The target was an AbrB/MazE/SpoVT family DNA-binding domain-containing protein from Dehalococcoidia.

Target sequence: MPQMERGGKYVFGWSQVSQGGVVVIPGEAIQEYGLNPGTEVTLISGSNSSGGFVVAIKSLLKQSKMGSILTDLPDLDNEQTEEGRIFVLRDRKYCRSRVGNNNTLELKPQVLEAFNITPGDRLLSVRGSYIGLSMISKGLIVKCAKRHSELECY

Starting binder: MILEIDFKTEEELKKYDKIAEFIEKTWDKYKIIFLFDFDPNVITVEFEKEENLKELKKELKKL

Computed backbone of the complex, before any changes:
């Protein structure tokens, strides 16, 4: 079951990347993380094992031990930096983004390329940590989720 | 020096939170620079020196 206990990760559902690079955030994830329209997020490329990306709430990321990302990449924390501009640190890629009015994330072409995402891909929304949501394409949790046809796809 | 801890089985994944917590508790002991534990299949840890990586890796096998 994709809603696994503490040893696994809670699964919110699938999101399919539209031809325009738009991804809908599952309603349960919006409620859990407070990802309301206008919320600033940092998108972080997923590992080779997970694919996809992480949606980190910028304010919480800044306060965490991972806040050194913003210290090491100060333009990532700058409101004047173009959303979707890719920064690289320690083999991961980062960009500024924002939750849209329709509870969506718009992945600009350079973001899709940087994160190795193709329109039409399905991403599985999984609880990452208290700071952010993971949207992944592979790994054990994805394999398990494929056996659960009851999961919604947004 | 970067260590990636992959979780490829259910048995391994059950240890994820325990491993992440251990790393946070031993931050200064192993001279950790950076920890990324958002990724549900991988924990990424950066160390100042390879010696710290090797020592932590040995301790993780005991968990």
């Amino acid at each position: 079951m994709p809603q696994m206990e503490r040893g696994g990760k809670y699964v919110f559902g699938w999101s399919q990347v539209s031809q325009g690079g738009v991804v809908v955030i599952p309603g349960e994830a919006i409620q859990e993380y407070g990802l309301n329209p206008g919320t600033e997020v940092t998108l972080i490329s997923g590992s080779n094992s997970s694919g996809g990306f992480v949606v980190a709430i910028k304010s919480l990321l800044k306060q965490s031990k991972m806040g050194s990302i913003l210290t090491d990449l100060p333009d990532l924390d700058n409101e004047q930096t173009e959303e979707g501009r890719i920064f690289v640190l320690r083999d991961r890629k980062y960009c500024r983004s924002r939750v849209g009015n329709n509870n969506t994330l718009e992945l600009k072409p350079q973001v899709l390329e940087a994160f190795n995402i193709t329109p039409g891909d399905r991403l599985l929304s999984v609880r990452g940590s208290y700071i952010g949501l993971s949207m992944i394409s592979k790994g054990l949790i994805v394999k398990c989720a494929k056996r659960h046809s009851e999961l919604e796809c947004y | 020096m970067i260590l990636e801890i992959d979780f490829k089985t259910e048995e391994e994944l059950k240890k994820y939170d325990k491993i992440a917590e251990f790393i946070e508790k031993t931050w200064d002991k192993y001279k950790i620079i950076f920890l990324f534990d958002f990724d549900p299949n991988v924990i990424t840890v950066e160390f100042e020196k390879e010696e710290n990586l090797k020592e932590l890796k040995k301790e993780l096998k005991k968990l």

All structures and binding effects here were model predictions, and experiments might show otherwise.

The first mutant, D39Y, changed a binder loop aspartate that hydrogen-bonded to the target's Ser47 and Ser50. With this swap included, the binder was predicted to underperform the starting design. The tyrosine reached the target's Ser45 backbone, Val54 and Arg92 but gave up the serine side-chain bonds, which suggested that a short polar group suited this spot better.

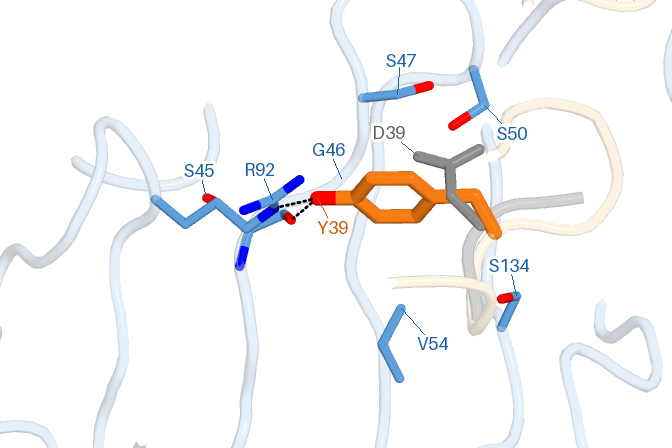
D39Y near the target's Ser45, Ser47, Ser50, Val54 and Arg92, with the old side chain gray, the new one orange and target residues blue. Each close-up shows one of several predicted models, with close polar atoms joined by dashes; the discussion ignores those that don't recur across predictions.

In the same loop, D37P replaced an aspartate that only grazed the target's Met66 and Gly128. For this mutant, predicted affinity improved, and it became the best design so far. The proline settled against Met66, as did the binder's Leu35. It probably helped by removing a charge from a greasy surface and stiffening the loop.

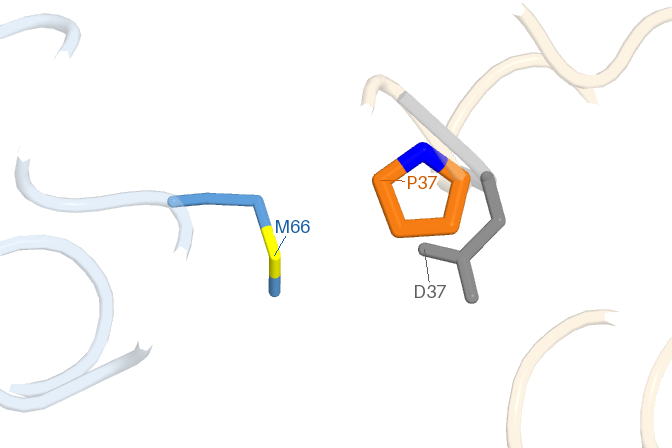
D37P beside the target's Met66.

W27E, in the binder's first helix, replaced a tryptophan lying against the target's Lys65. The swap rendered the binder less potent in the prediction. The glutamate formed a salt bridge with Lys65, but an exposed ion pair may have been poor compensation for a ring covering the lysine's hydrocarbon stem.

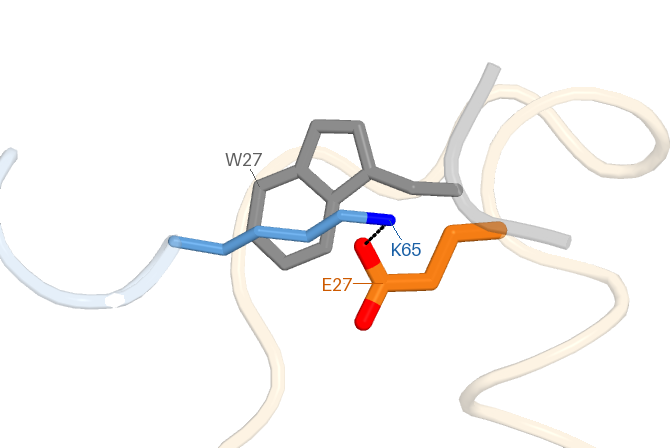
W27E beside the target's Lys65.

F38H altered a loop phenylalanine nestled among the target's Val54, Leu61, Met66, Ser129 and Ile131. Its computed effect on binding was negative. The histidine hydrogen-bonded to Ser129 but lost Val54 and Leu61, so it was likely too polar for this largely hydrophobic site.

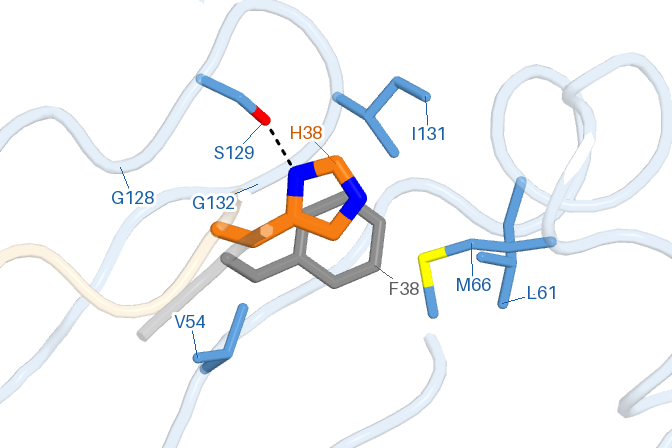
F38H among the target's Val54, Leu61, Met66, Ser129 and Ile131.

W27F returned to the tryptophan on the target's Lys65. The prediction was that it strengthened binding, and it joined Pro37 in the best design so far. The phenylalanine kept the lysine contact, while the binder's Glu24 reached the target's Lys65 and Tyr130, and its Asp28 paired with Lys65. The smaller ring perhaps let the helix sit closer.

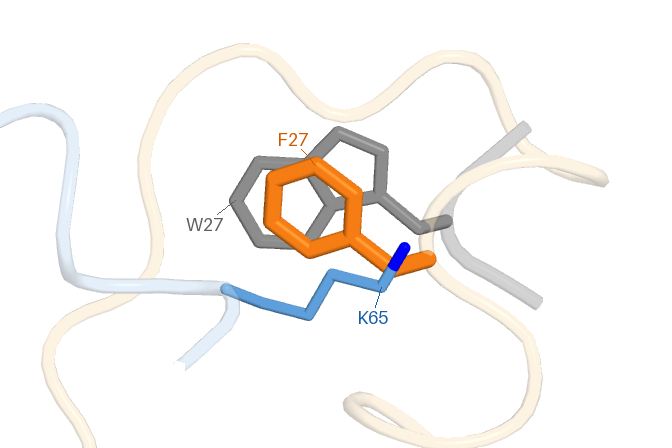
W27F beside the target's Lys65.

P40G/V42K changed two binder loop residues: a proline resting on the target's Lys9, Ser134 and Ile136, and a valine that skimmed its Ser47 and Arg92. With both included, the binder was expected to trail the best design so far. Neither new residue made firm contact. Lost proline packing or a positive charge near Arg92 could have been responsible.

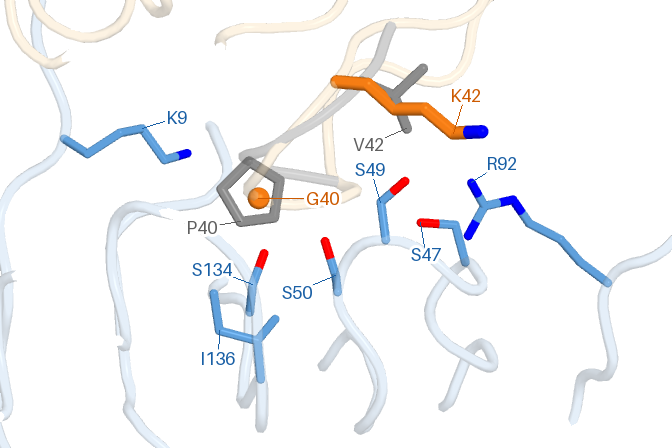
P40G/V42K near the target's Lys9, Ser47, Arg92, Ser134 and Ile136.

I33K, in the binder's second strand, replaced an isoleucine with only glancing contacts to the target's Ser68 and Arg90. For this mutant, modelled affinity declined sharply. The lysine hardly met the target, so its own contacts did not explain the drop. The binder's Glu24 and Asp28 lost their bonds to the target's Tyr130 and Lys65, hinting that the isoleucine had supported the binder's shape.

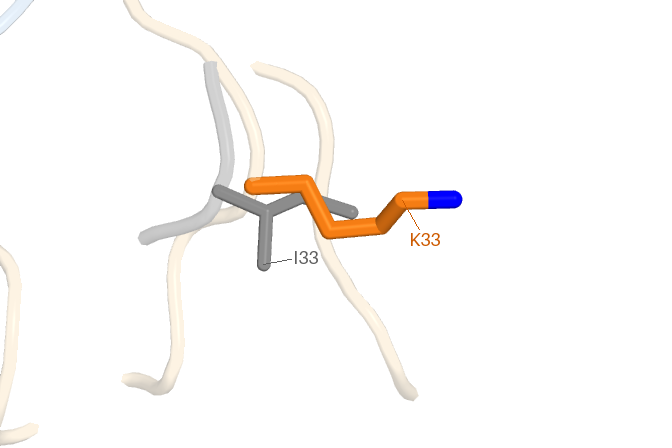
I33K, with no target residue close enough to be drawn.

P40G/T44D again removed the proline from the target's Lys9, Ser134 and Ile136, and also changed a third-strand threonine at the fringe of the target's Arg92. The pair rendered the binder more potent in the model, and both swaps were carried forward. The new Asp44 formed a salt bridge with Arg92, while Gly40 made only faint contacts. The bridge was an attractive explanation, but neither swap was tested alone.

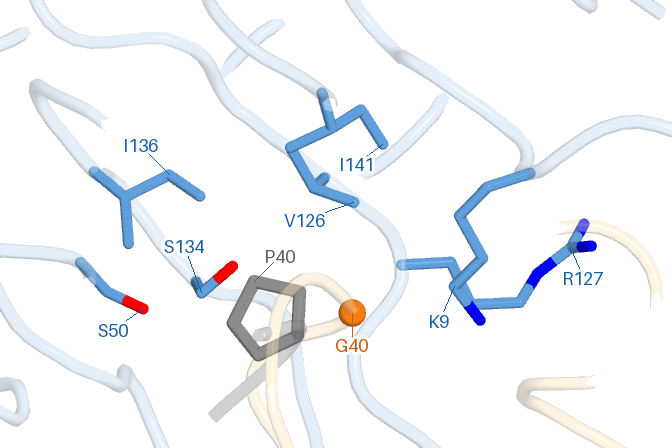
P40G, from the P40G/T44D mutant, near the target's Lys9, Val126, Ser134, Ile136 and Ile141.

V42I enlarged a binder loop valine that now leaned on the target's Ser49. The predicted effect on binding was negative. The isoleucine kept that contact, but the binder's neighboring Asn41 traded a backbone partner on the target, Ser49, for Lys138. The extra carbon may have nudged the loop out of place.

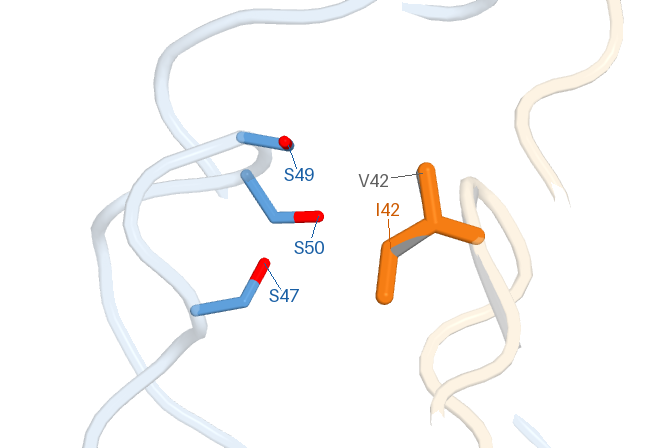
V42I beside the target's Ser47, Ser49 and Ser50.

F34Y added a hydroxyl to a second-strand ring lodged against the target's Ile69, Leu89 and Arg90. The model's guess was that it weakened binding. The tyrosine retained these contacts and hydrogen-bonded to the target's Tyr94, yet distant links, including the salt bridge from the binder's Asp17 to the target's Lys9, disappeared. Accommodating the hydroxyl possibly shifted the whole binder.

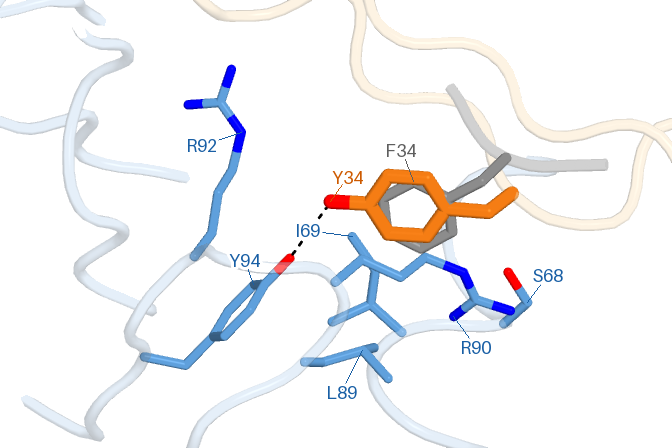
F34Y among the target's Ile69, Leu89, Arg90 and Tyr94.

F27T/N41D replaced the ring on the target's Lys65 and a loop asparagine that hydrogen-bonded to the target's Ser50 and the backbones of Ser49 and Leu140. With these swaps included, the binder was predicted to fall far behind the best design so far. The threonine still touched Lys65, but the aspartate lost the Ser49 bond and contact with the target's Ile136, Gly139 and Ile141. Shrinking the ring and burying a charge were both plausible costs.

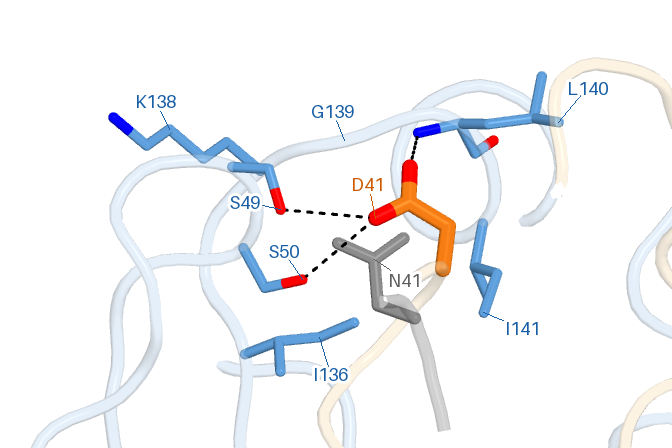
N41D, from the F27T/N41D mutant, near the target's Ser49, Ser50, Ile136, Leu140 and Ile141.

K14R/L35I changed a helix lysine against the target's Gly7 and a strand leucine against its Met66. For this mutant, computed affinity held steady, and neither swap was kept. The isoleucine still met Met66, and the arginine hovered loosely by the target's residues 5 to 8. Both preserved the original chemistry, which probably explained the tolerance.

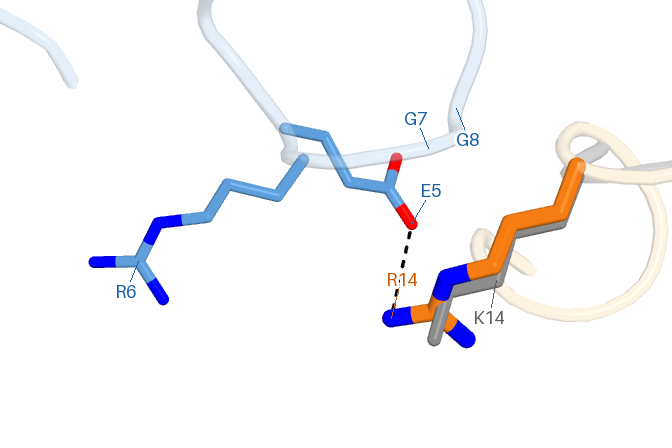
K14R, from the K14R/L35I mutant, near the target's Glu5, Arg6, Gly7 and Gly8.

L13D/F27M altered two residues of the first helix: a leucine against the target's Lys9, Leu140 and Ile141, and the ring on its Lys65. Together they rendered the binder far less potent in the prediction. The aspartate paired with Lys9 but lost Ile141, and the methionine stayed on Lys65. A charge beside hydrophobic residues looked unfavorable, though the lost ring could also have mattered.

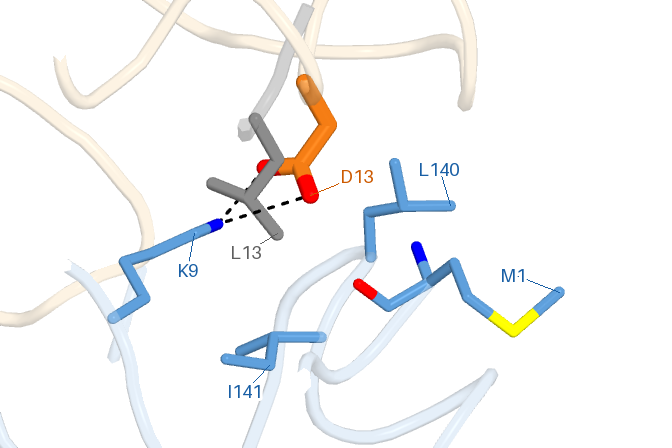
L13D, from the L13D/F27M mutant, near the target's Lys9, Leu140 and Ile141.

E4D/L13I shortened a first-strand glutamate hydrogen-bonded to the target's Ser49 and reshaped the leucine on its Lys9, Leu140 and Ile141. The modelled effect on binding was strongly negative. The aspartate found no lasting partner, and the isoleucine held Leu140 and Ile141 but let go of Lys9. Reach and shape seemed to count, although the blame could not be divided.

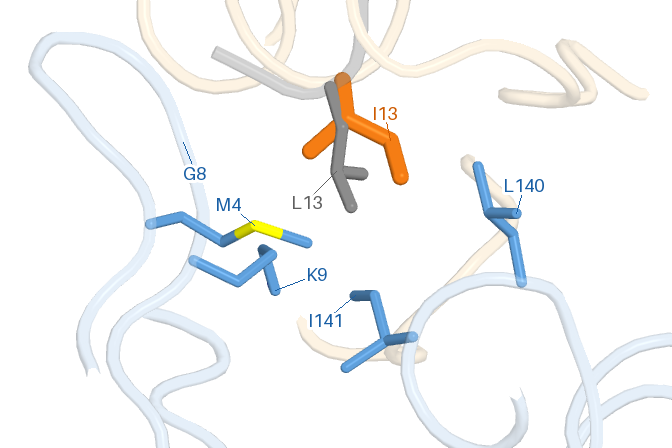
L13I, from the E4D/L13I mutant, near the target's Lys9, Leu140 and Ile141.

F34Y/F36M changed the ring on the target's Ile69, Leu89 and Arg90, along with a loop ring against its Arg90 and Arg92. The prediction was that the pair greatly weakened binding. The tyrosine left Leu89 and hydrogen-bonded to the target's Asp72 and Arg90, while the methionine retained only Arg92. Since F34Y alone had cost less, losing the flat ring beside the arginines probably added to the damage.

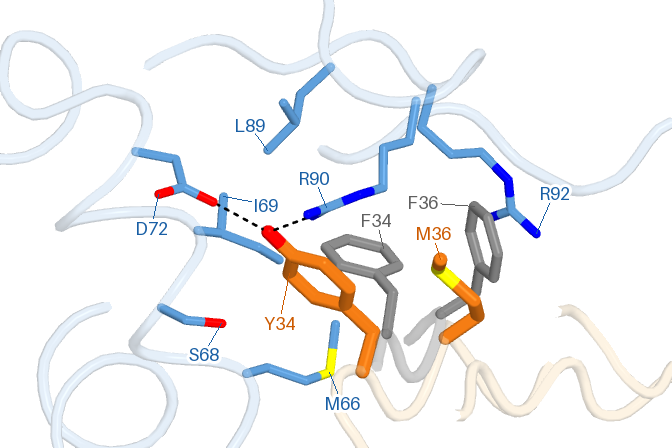
F34Y/F36M near the target's Ile69, Asp72, Leu89, Arg90 and Arg92.

E46Y replaced a third-strand glutamate that formed a salt bridge with the target's Arg90. With it included, the binder was expected to underperform the best design so far by a wide margin. The tyrosine lay against Arg90 and bonded to its backbone, but the binder's Phe36 lost that arginine. A neutral ring apparently could not stand in for the charge.

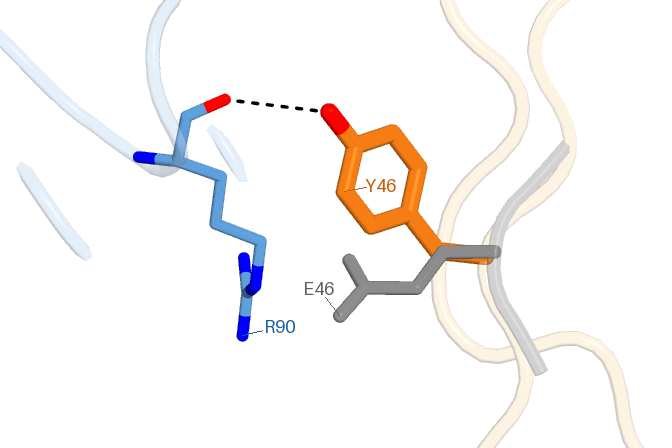
E46Y beside the target's Arg90.

F34Y/F38W altered the ring on the target's Ile69, Leu89 and Arg90 and the one now resting on its Met66 and Ser129. For this mutant, predicted affinity declined steeply. The tyrosine again traded Leu89 for bonds to the target's Asp72 and Arg90, and the tryptophan moved over to the target's Ile44 and Val54. The drop exceeded that of F34Y alone, suggesting that tryptophan was too bulky for the original site.

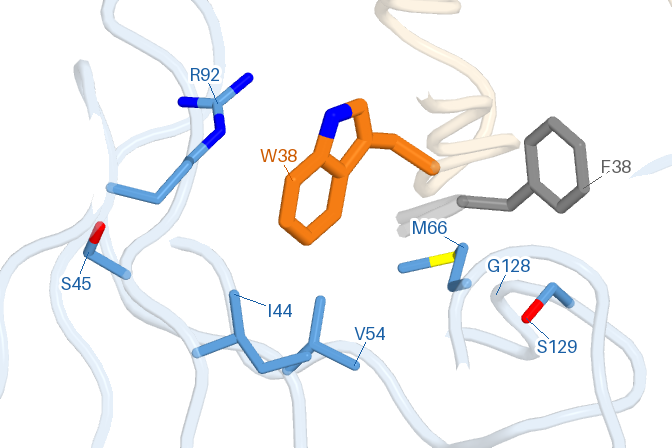
F38W, from the F34Y/F38W mutant, near the target's Ile44, Val54, Met66 and Ser129.

G40F put a ring on the loop glycine that lightly brushed the target's Lys9, Ile141 and residues 126 to 128. It rendered the binder much less potent in the model. The phenylalanine pressed against the target's Lys9, Val126, Ile136 and Ile141, but the binder's Leu13 lost Ile141 and its Glu10 lost the target's Cys144. The ring may have wedged the first helix away.

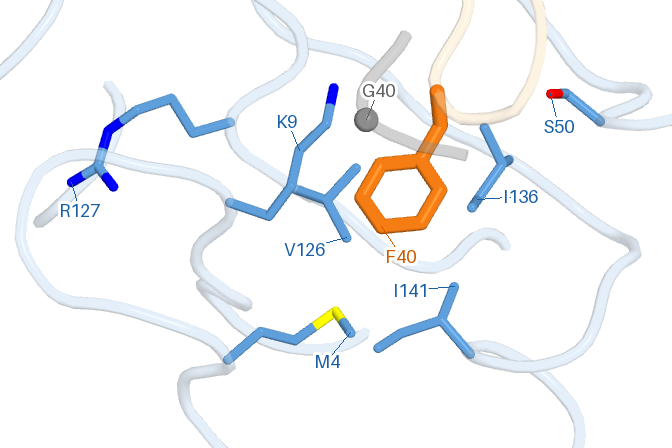
G40F among the target's Lys9, Val126, Ile136 and Ile141.

The best design overall carried W27F/D37P/P40G/T44D. It was predicted to bind far better than the starting design, with a confidently modelled interface.

Final binder: MILEIDFKTEEELKKYDKIAEFIEKTFDKYKIIFLFPFDGNVIDVEFEKEENLKELKKELKKL

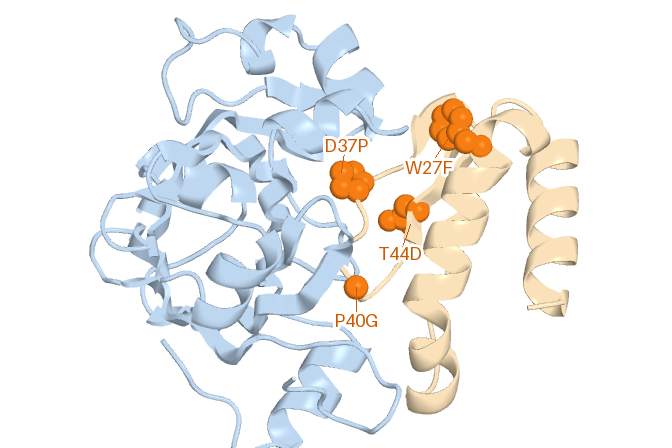
The final complex, with the target pale blue, the binder pale orange and side chains that differ from the start shown as orange spheres.

The predictions favored a binder with closely fitted nonpolar side chains at the center. These were Pro37 against the target's Ile44, Val54, Met66 and Ile69, Phe38 on its Met66 and Ser129, and Phe34 on its Ile69, Leu89 and Arg90. Around the target's basic residues they favored rings backed by acids: the binder's Phe27, Glu24 and Asp28 at Lys65, and its Phe36, Asp44 and Glu46 at Arg90 and Arg92.

By the target's Ser49 and Ser50, the preferred binder loop was compact, with Asp39 and Asn41 supplying hydrogen bonds, a small residue at 40 and valine at 42. The binder's Leu13, on the target's Leu140 and Ile141, also seemed worth keeping, though it and Phe36 and Asn41 were changed only in paired swaps. The predictions argued against extra bulk at binder positions 38 to 40 and 42, polar replacements at 27, 33, 34 and 38, and removing the charge at 46. A new hydrogen bond or salt bridge often failed to pay for the fit it disturbed.